Nanobody design against FliS

The target was the flagellar secretion chaperone FliS from Desulfitibacter.

Target sequence: MNAKLNAYKKNQVNTVSKEKLVLMLYDGAIKYLNKSLEVIDNNNPSEAHNHLISSQDIIIGLMSGINFEVGKLGEDLFNLYEYMHHRLVEANTTKDKDIVEEVLNMVKELREAWVQIIGTQKLQPKPYQDREAPATVAINQ

Starting nanobody, numbered sequentially along the chain: QVQLQESGGGLVQAGGSLRLSCAVSGITDEIFERYWYRQAPGKQRELVAIILRGGTTFYADSAKGRFTISRDNTKNTVYLQMDNLKPEDTAVYYCNAQGRGGQYWGQGTQVTVSS

Predicted complex (target, then binder):
Amino acid sequence: MNAKLNAYKKNQVNTVSKEKLVLMLYDGAIKYLNKSLEVIDNNNPSEAHNHLISSQDIIIGLMSGINFEVGKLGEDLFNLYEYMHHRLVEANTTKDKDIVEEVLNMVKELREAWVQIIGTQKLQPKPYQDREAPATVAINQ
Amino acid sequence: QVQLQESGGGLVQAGGSLRLSCAVSGITDEIFERYWYRQAPGKQRELVAIILRGGTTFYADSAKGRFTISRDNTKNTVYLQMDNLKPEDTAVYYCNAQGRGGQYWGQGTQVTVSS
């Protein structure tokens, strides 16, 4: 078997698994943001700090996985994640729940959009919007 | 040039434990994230565990509570501790790293869990 066939098969496997990775990271961010909201009011700023740091770690992970070869979509997604990271740094500095809730809502919206794209690909003919599918944006190879 | 090498696979009875290692050689100071994947015969490769640059970890549902990813940055090595192994854990386990130069893959290590 030549190396081109093996590389093609390896790339197909990586592409299929990228959607689950992004959803896992979004679910993790939602979890840590909710935990931070829970403990900020309970006068536990050290635990809130730890959860917000974990949320920032996740956002950085999402940014590092962007495939800029998709052009403007990759750039827009990177800028959105960068905004979210900046807001979380401010939220952690100030312990401002409103900022945490802002980012939490943004992650929930991104997650919902991703789930709808995946569901459309499985259940229907490929609509025009699936050509912008995040499979090429979520993970850089 | 970055290379990843898995080790620690083998044959184990159900309920047993294994510890996989993934050592990185080459220029490593730009590796951000490390992953474990596995692939059972005839199936697609699936994610098992993640450790992010800052140390945050994630697990697939099939691994939660039984597997633990960890790292030793002084040795440029990531580990997967696998406890309470089941026959459905039988697969080739691959480590993967995300870095500035893209993604890097190891050649895999076989884990076989007998009933």
């Amino acid at each position: 078997m030549n190396a081109k066939l093996n590389a093609y098969k390896k790339n197909q496997v990586n592409t299929v698994s990228k959607e689950k990775l992004v959803l896992m990271l979004y679910d993790g961010a939602i979890k840590y943001l909710n935990k931070s909201l829970e403990v900020i009011d309970n006068n536990n700023p050290s635990e809130a700090h730890n959860h917000l740091i974990s949320s920032q770690d996740i956002i950085i992970g999402l940014m590092s996985g962007i495939n800029f070869e998709v052009g403007k979509l990759g750039e827009d997604l990177f800028n959105l994640y960068e905004y979210m990271h900046h807001r979380l740094v401010e939220a952690n500095t100030t312990k401002d729940k409103d900022i945490v809730e802002e980012v939490l809502n943004m992650v929930k919206e991104l997650r919902e959009a991703w789930v709808q794209i995946i569901g459309t690909q499985k259940l229907q003919p490929k609509p025009y919007q699936d050509r912008e599918a995040p499979a090429t944006v979520a993970i850089n190879q | 040039q970055v290379q990843l090498q898995e080790s620690g696979g083998g044959l184990v009875q159900a309920g047993g434990s294994l510890r996989l290692s993934c050592a990185v050689s080459g220029i490593t100071d730009e590796i951000f994230e490390r992953y474990w994947y596995r692939q059972a015969p005839g199936k697609q490769r699936e994610l098992v565990a993640i450790i992010l640059r800052g140390g945050t970890t994630f697990y697939a549902d099939s691994a939660k509570g039984r597997f633990t990813i960890s790292r030793d940055n002084t040795k440029n090595t990531v580990y997967l501790q696998m406890d309470n192994l089941k026959p459905e854990d039988t697969a080739v386990y691959y480590c993967n790293a995300q870095g500035r130069g893209g993604q890097y893959w190891g050649q895999g290590t076989q884990v076989t869990v007998s009933s």

All complexes and binding outcomes here were computed, not measured.

Round 1 combined F32R and Y35W in CDR1, I50T in CDR2 and G102D in CDR3. Binder Y35 and I50 had rested against target L21, F32 grazed target S64, and G102 had no lasting contact. Computationally, the variant bound far less favorably than the starting design, which remained the running best. R32 met target S64 and W35 kept L21, but the binder shifted, T50 only brushed target M24, and binder T56 lost target I58. Polar threonine may have suited this hydrophobic patch poorly, though no mutation was isolated.

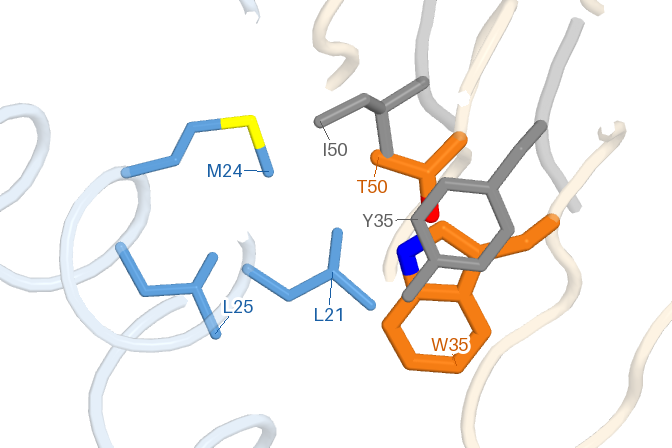
Binder I50T and Y35W near target L21, M24 and L25, with old side chains gray, new ones orange and target residues blue. These views use one predicted model apiece and draw its polar contacts as dashes; the description keeps to bonds found in a majority of the models.

Round 2 tried L52W in CDR2, where leucine lay against target D57 and I58. Predicted binding was severely impaired. The variant could not be placed reliably on the target, suggesting that the indole was too bulky for the site.

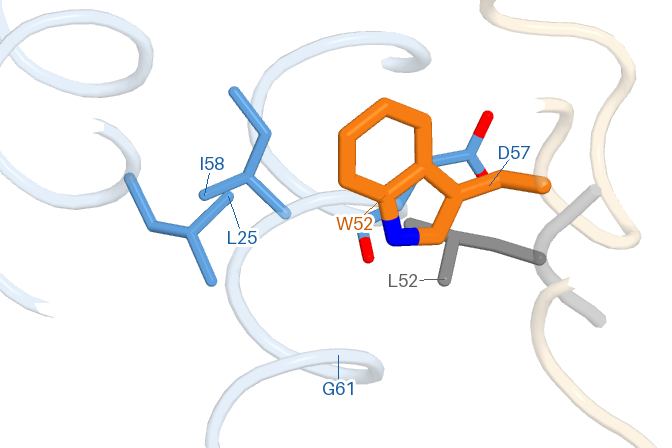
Binder L52W with target L25, D57, I58 and G61.

Round 3 made I50V, L52M and G55S in CDR2 and Q98L in CDR3. On the target, I50 had touched L21, L52 had touched D57 and I58, the G55 backbone had hydrogen-bonded to D57, and Q98 had skimmed S64 and N140. The variant was expected to bind much less tightly than the running best. No dependable complex emerged. Altering several CDR2 contacts together may have spoiled the loop's fit.

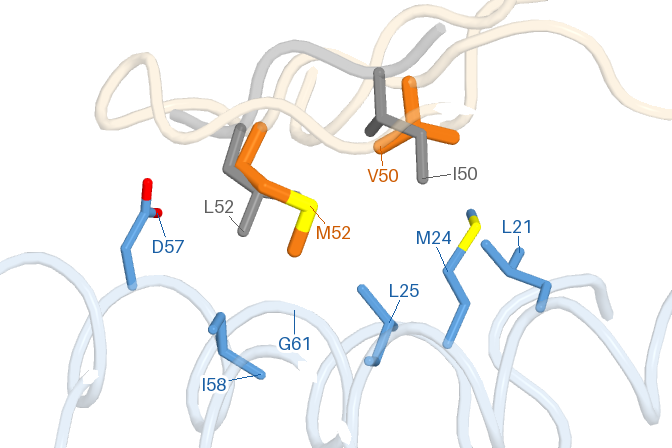
Binder L52M and I50V with target L21, M24, L25, D57, I58 and G61.

Round 4 tested I50Y, replacing the CDR2 isoleucine that leaned on target L21. The variant lost a great deal of predicted affinity, and its placement was uncertain. A large ring with a polar tip probably could not fit where the compact aliphatic side chain had.

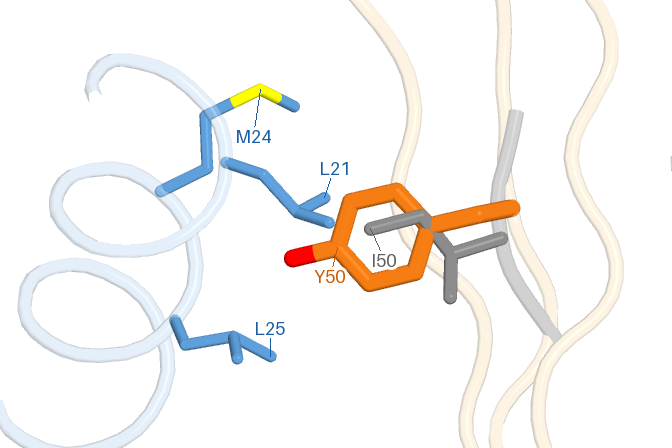
Binder I50Y beside target L21, M24 and L25.

Round 5 introduced R53K in CDR2, where arginine made only glancing contact with target D57. By prediction, the mutation made the binder superior, and the variant became the running best. Lysine kept the positive charge and the same faint contact, so the contacts did not explain the gain.

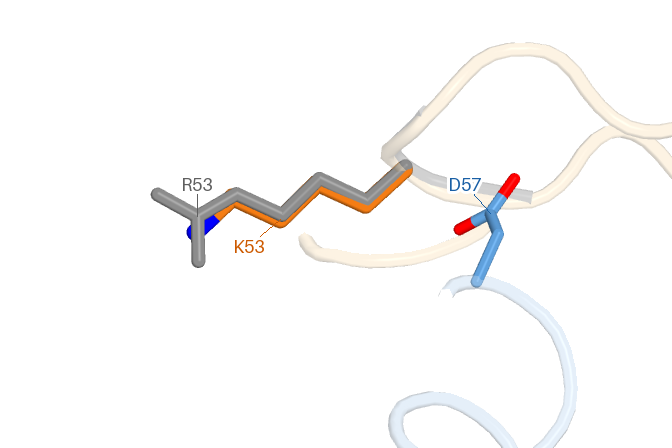
Binder R53K near target D57.

Round 6 paired F32Y and Y35F in CDR1. In the running best, F32 sat against target S64 and Y35 against target L21. Weaker binding was computed, and both mutations were dropped. Y32 of the binder hydrogen-bonded to target D57 and lay along I60, G61 and S64. However, the binder moved, F35 nearly lost target L21, and binder E33 lost its hydrogen bond to target S64. The new bonds apparently did not repay those losses.

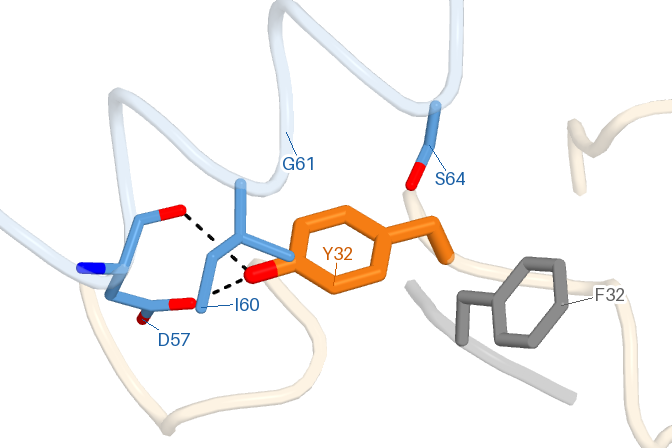
Binder F32Y with target D57, I60, G61 and S64.

Round 7 combined F58L in CDR2 with Q103E in CDR3. F58 had covered target M24, L25, G28 and I58, while Q103 just reached target N14. In the model, the variant bound more favorably than the running best and replaced it. L58 kept all those contacts except G28, and E103 formed a salt bridge with target K18. Binder framework residue L47 gained target L21, and binder I50 gained target M24. Closer seating around the smaller leucine, the new charge pair, or both could have been responsible.

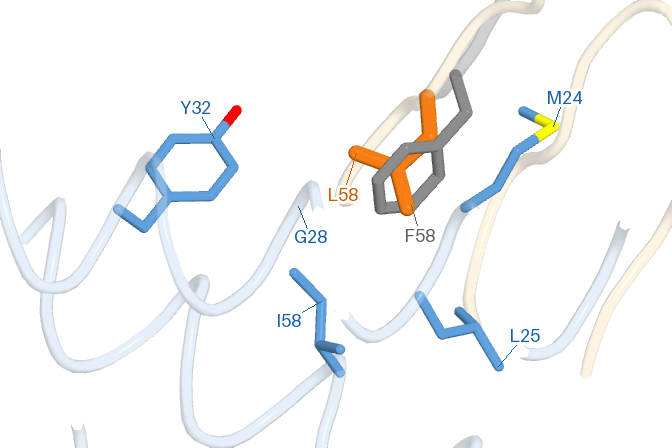
Binder F58L with target M24, L25, G28, Y32 and I58.

Round 8 made E33H in CDR1 and L52Y in CDR2. E33 had hydrogen-bonded to target S64, and L52 was nestled against target L25, D57 and I58. Modeled binding was badly impaired, with no trustworthy arrangement of the complex. As in round 2, an aromatic ring at binder position 52 may have crowded the site, although histidine could also have contributed.

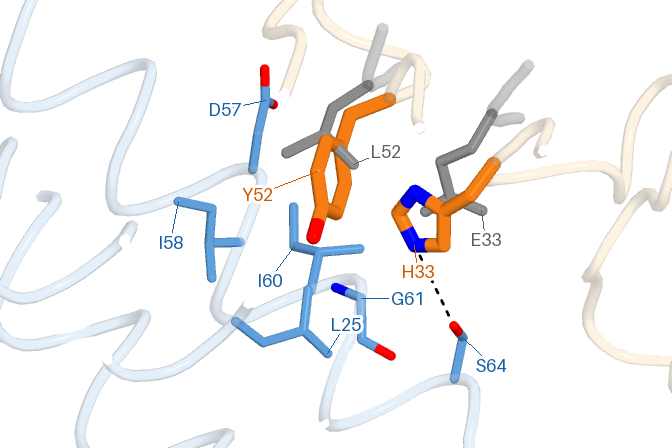
Binder L52Y and E33H with target L25, D57, I58, I60, G61 and S64.

Round 9 brought together E33Q in CDR1 and G55Q, L58W and Y59T in CDR2. E33 and the G55 backbone had hydrogen-bonded to target S64 and D57, respectively. L58 had contacted target M24, L25 and I58, and Y59 had grazed M24. The variant was predicted to bind far less tightly than the running best. Its position on the target was unresolved. Added bulk at binder positions 55 and 58 was a plausible but unisolated cause.

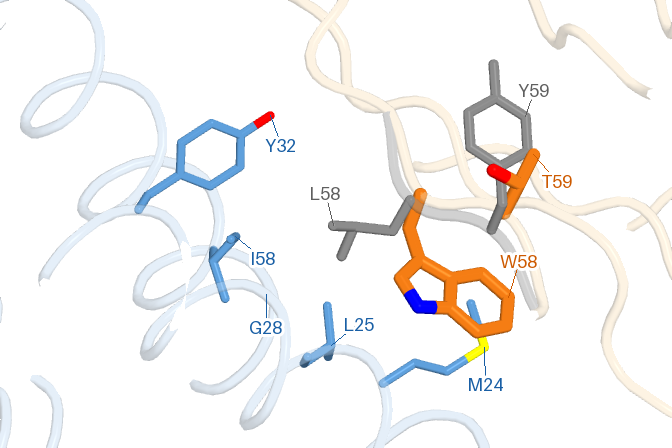
Binder L58W and Y59T, laid onto the earlier design's pose, with target M24, L25, G28, Y32 and I58.

Round 10 tried K53R and G54E in CDR2. K53 had lightly touched target D57, to which the G54 backbone hydrogen-bonded. The variant's computed affinity fell sharply. R53 made the same light contact, and E54 kept the backbone bond while pressing against target D57. Like charges side by side probably carried a cost, on top of undoing the mutation favored in round 5.

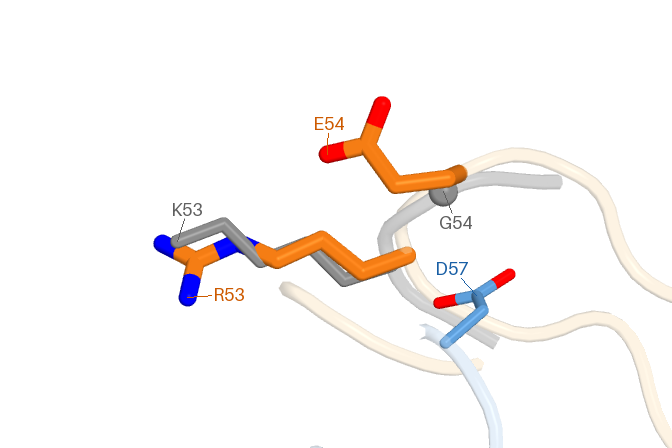
Binder G54E and K53R beside target D57.

Round 11 combined Y35K in CDR1 with T56S in CDR2. Y35 had rested on target L21. T56 had fitted against target Y32, D57 and I58, with both its backbone and side chain hydrogen-bonding to D57. The pair made the binder inferior to the running best in the prediction. K35 still met target L21, and S56 kept the hydrogen bonds but lost target Y32 and I58. Binder F32 gained contact with target S64, while E33 lost its bond there. Threonine's missing methyl group, or a charge beside the target leucine, could have explained the decline.

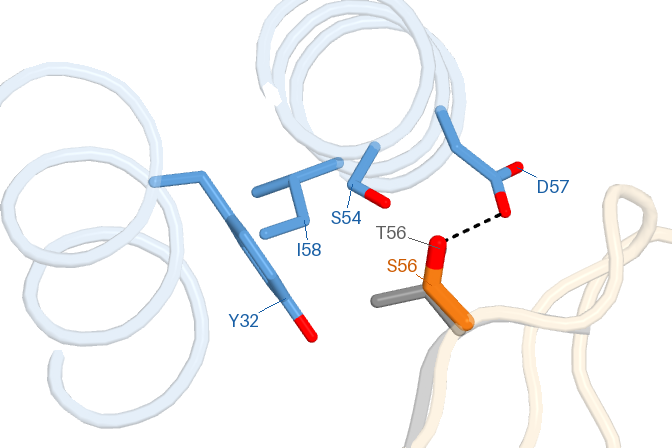
Binder T56S with target Y32, S54, D57 and I58.

Round 12 made L52K and L58I in CDR2. Both leucines had contacted target L25 and I58, with L52 also reaching D57 and L58 reaching M24. Much weaker binding was computed, and no reliable binding mode was found. A charge in this largely nonpolar site, or isoleucine's different branching, may have disrupted the fit.

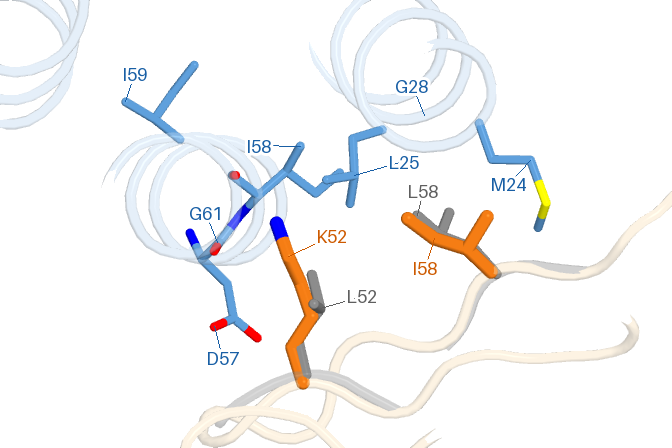
Binder L58I and L52K, laid onto the earlier design's pose, with target M24, L25, G28, D57, I58 and G61.

Round 13 tested G99T at a CDR3 position with no persistent target contact. Computationally, the variant bound comparably to the running best and was not kept. Threonine also stayed clear of the target, which likely accounted for the tolerance.

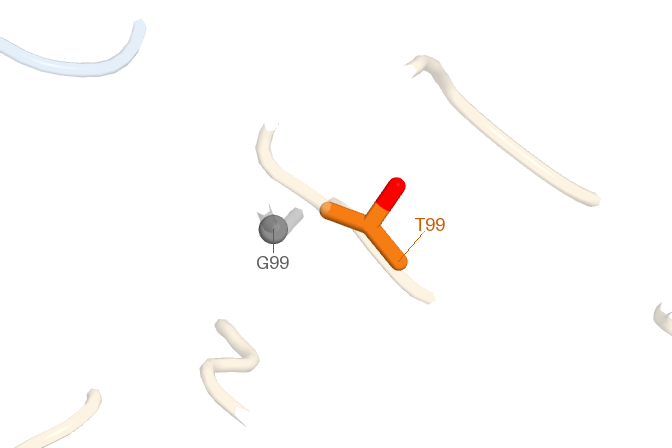
Binder G99T, with no target residue close enough to draw.

Round 14 combined E33R in CDR1 with G54D, L58Y and Y59H in CDR2. E33 had hydrogen-bonded to target S64, and the G54 backbone to target D57. L58 had lain on target M24, L25 and I58, with Y59 skimming M24. Predicted binding was greatly impaired, and the complex could not be modeled with confidence. An acid at binder position 54 and a large polar ring at 58 echoed rounds 10 and 9, but their effects could not be separated.

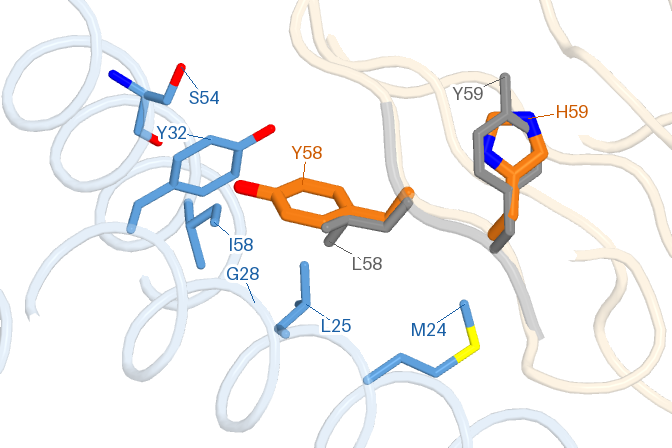
Binder L58Y and Y59H, laid onto the earlier design's pose, with target M24, L25, G28, Y32, S54 and I58.

Round 15 tried G102T, replacing another CDR3 glycine that lacked a stable target contact. The variant was expected to bind about as well as the running best, which stayed in place. Threonine likewise made no lasting contact, so it presumably had little to add or disturb.

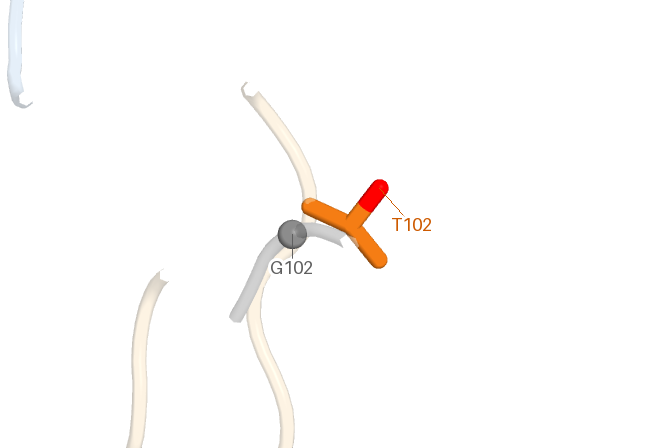
Binder G102T, with no target residue within drawing range.

Round 16 made E30S, E33L and R34E in CDR1, together with G102T in CDR3. Of the old residues, only E33 had consistently engaged the target, through its hydrogen bond to S64. The variant gained predicted affinity and became the running best. L33 settled against target L21 and G61, while the other new residues stayed off the target. Binder F32 gained target I60 and S64, and binder Q98 now hydrogen-bonded to S64. Extending the hydrophobic contact with leucine was the likeliest explanation, though E33L was never tested alone.

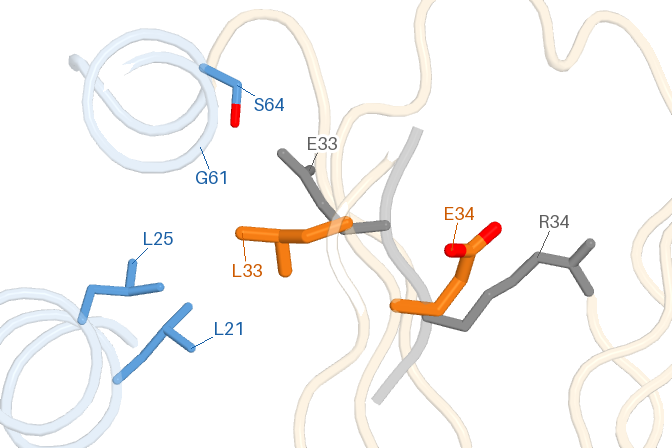
Binder E33L and R34E with target L21, L25, G61 and S64.

Round 17 combined L33I in CDR1 with I50V, T56L and Y59W in CDR2. On the target, L33 had touched L21 and G61, I50 had spanned L21, M24 and L25, and Y59 had grazed M24. T56 had hydrogen-bonded to D57 while contacting Y32, S54 and I58. The mutations left the binder far inferior in modeled binding. I33 and W59 kept their predecessors' contacts, but V50 lost target L25 and L56 lost target D57. Binder G55 also lost its bond to D57, and binder L58 lost target G28 and I58. CDR2 seemed to have lost both polar anchoring and nonpolar fit.

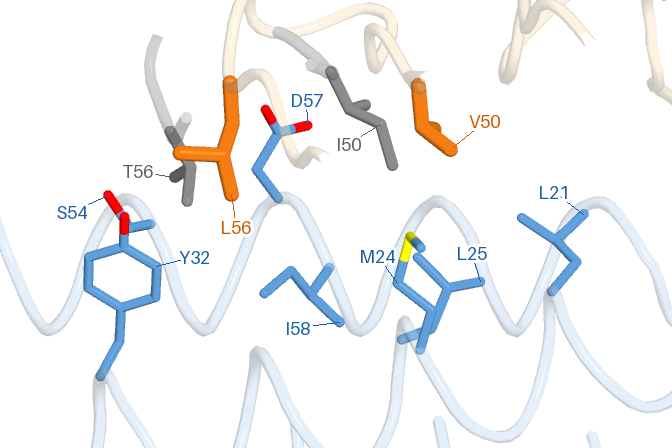
Binder T56L and I50V with target L21, M24, L25, Y32, S54, D57 and I58.

Round 18 tested T56L alone, replacing the CDR2 threonine that bonded to target D57 and touched Y32, S54 and I58. Computed binding was weaker, though less drastically than in round 17. Leucine kept target Y32, S54 and I58 but made no hydrogen bonds to D57. Binder L52 lost target L25, and binder L58 lost target G28 and I58. Threonine's hydroxyl and compact size probably helped seat the whole loop.

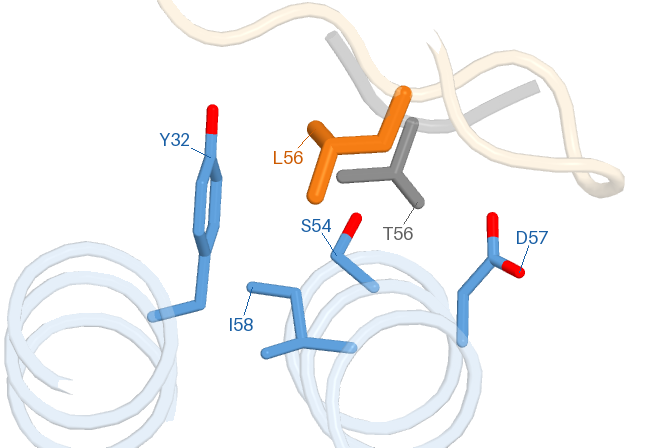
Binder T56L with target Y32, S54, D57 and I58.

The best design overall came from round 16 and was predicted to bind far better than the start, with a confidently modeled interface. It carried E30S, E33L, R34E, R53K, F58L, G102T and Q103E.

Final sequence: QVQLQESGGGLVQAGGSLRLSCAVSGITDSIFLEYWYRQAPGKQRELVAIILKGGTTLYADSAKGRFTISRDNTKNTVYLQMDNLKPEDTAVYYCNAQGRGTEYWGQGTQVTVSS

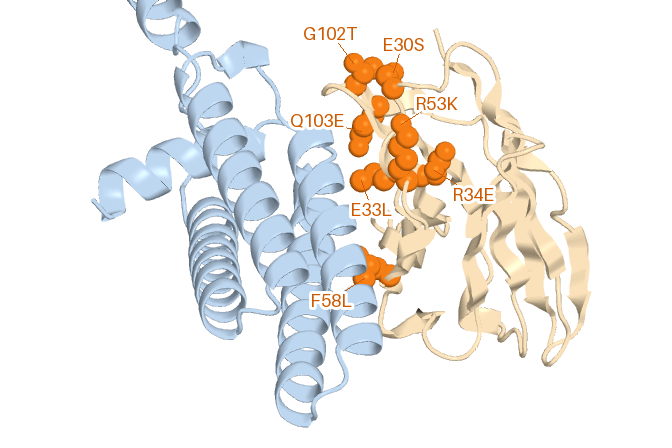
The final complex, with the target pale blue, the binder pale orange and side chains that differ from the start as orange spheres.

The predictions favored covering the target's helical patch of L21, M24, L25 and I58 with medium-sized aliphatic side chains: binder L33, L47, I50, L52 and L58, flanked by Y35. Target D57 called for hydrogen bonds from the backbones of binder G54, G55 and T56 and from the T56 hydroxyl, with lysine preferred to arginine at position 53. At the edge, binder F32 lay against target I60 and S64, Q98 hydrogen-bonded to target K18 and S64, and the R100 and G101 backbones bonded to that of S64. The binder E103 salt bridge from round 7 was not among the final contacts, so its value remained uncertain.

The predictions disfavored large aromatics at binder positions 50 and 52, and replacing T56 with leucine. With less certainty, since the mutations came in groups, they also argued against serine at 56, acids at 54, replacing G55 or Y35, and bulky rings at 58. Threonine at 99 or 102, away from the target, made little computed difference by itself.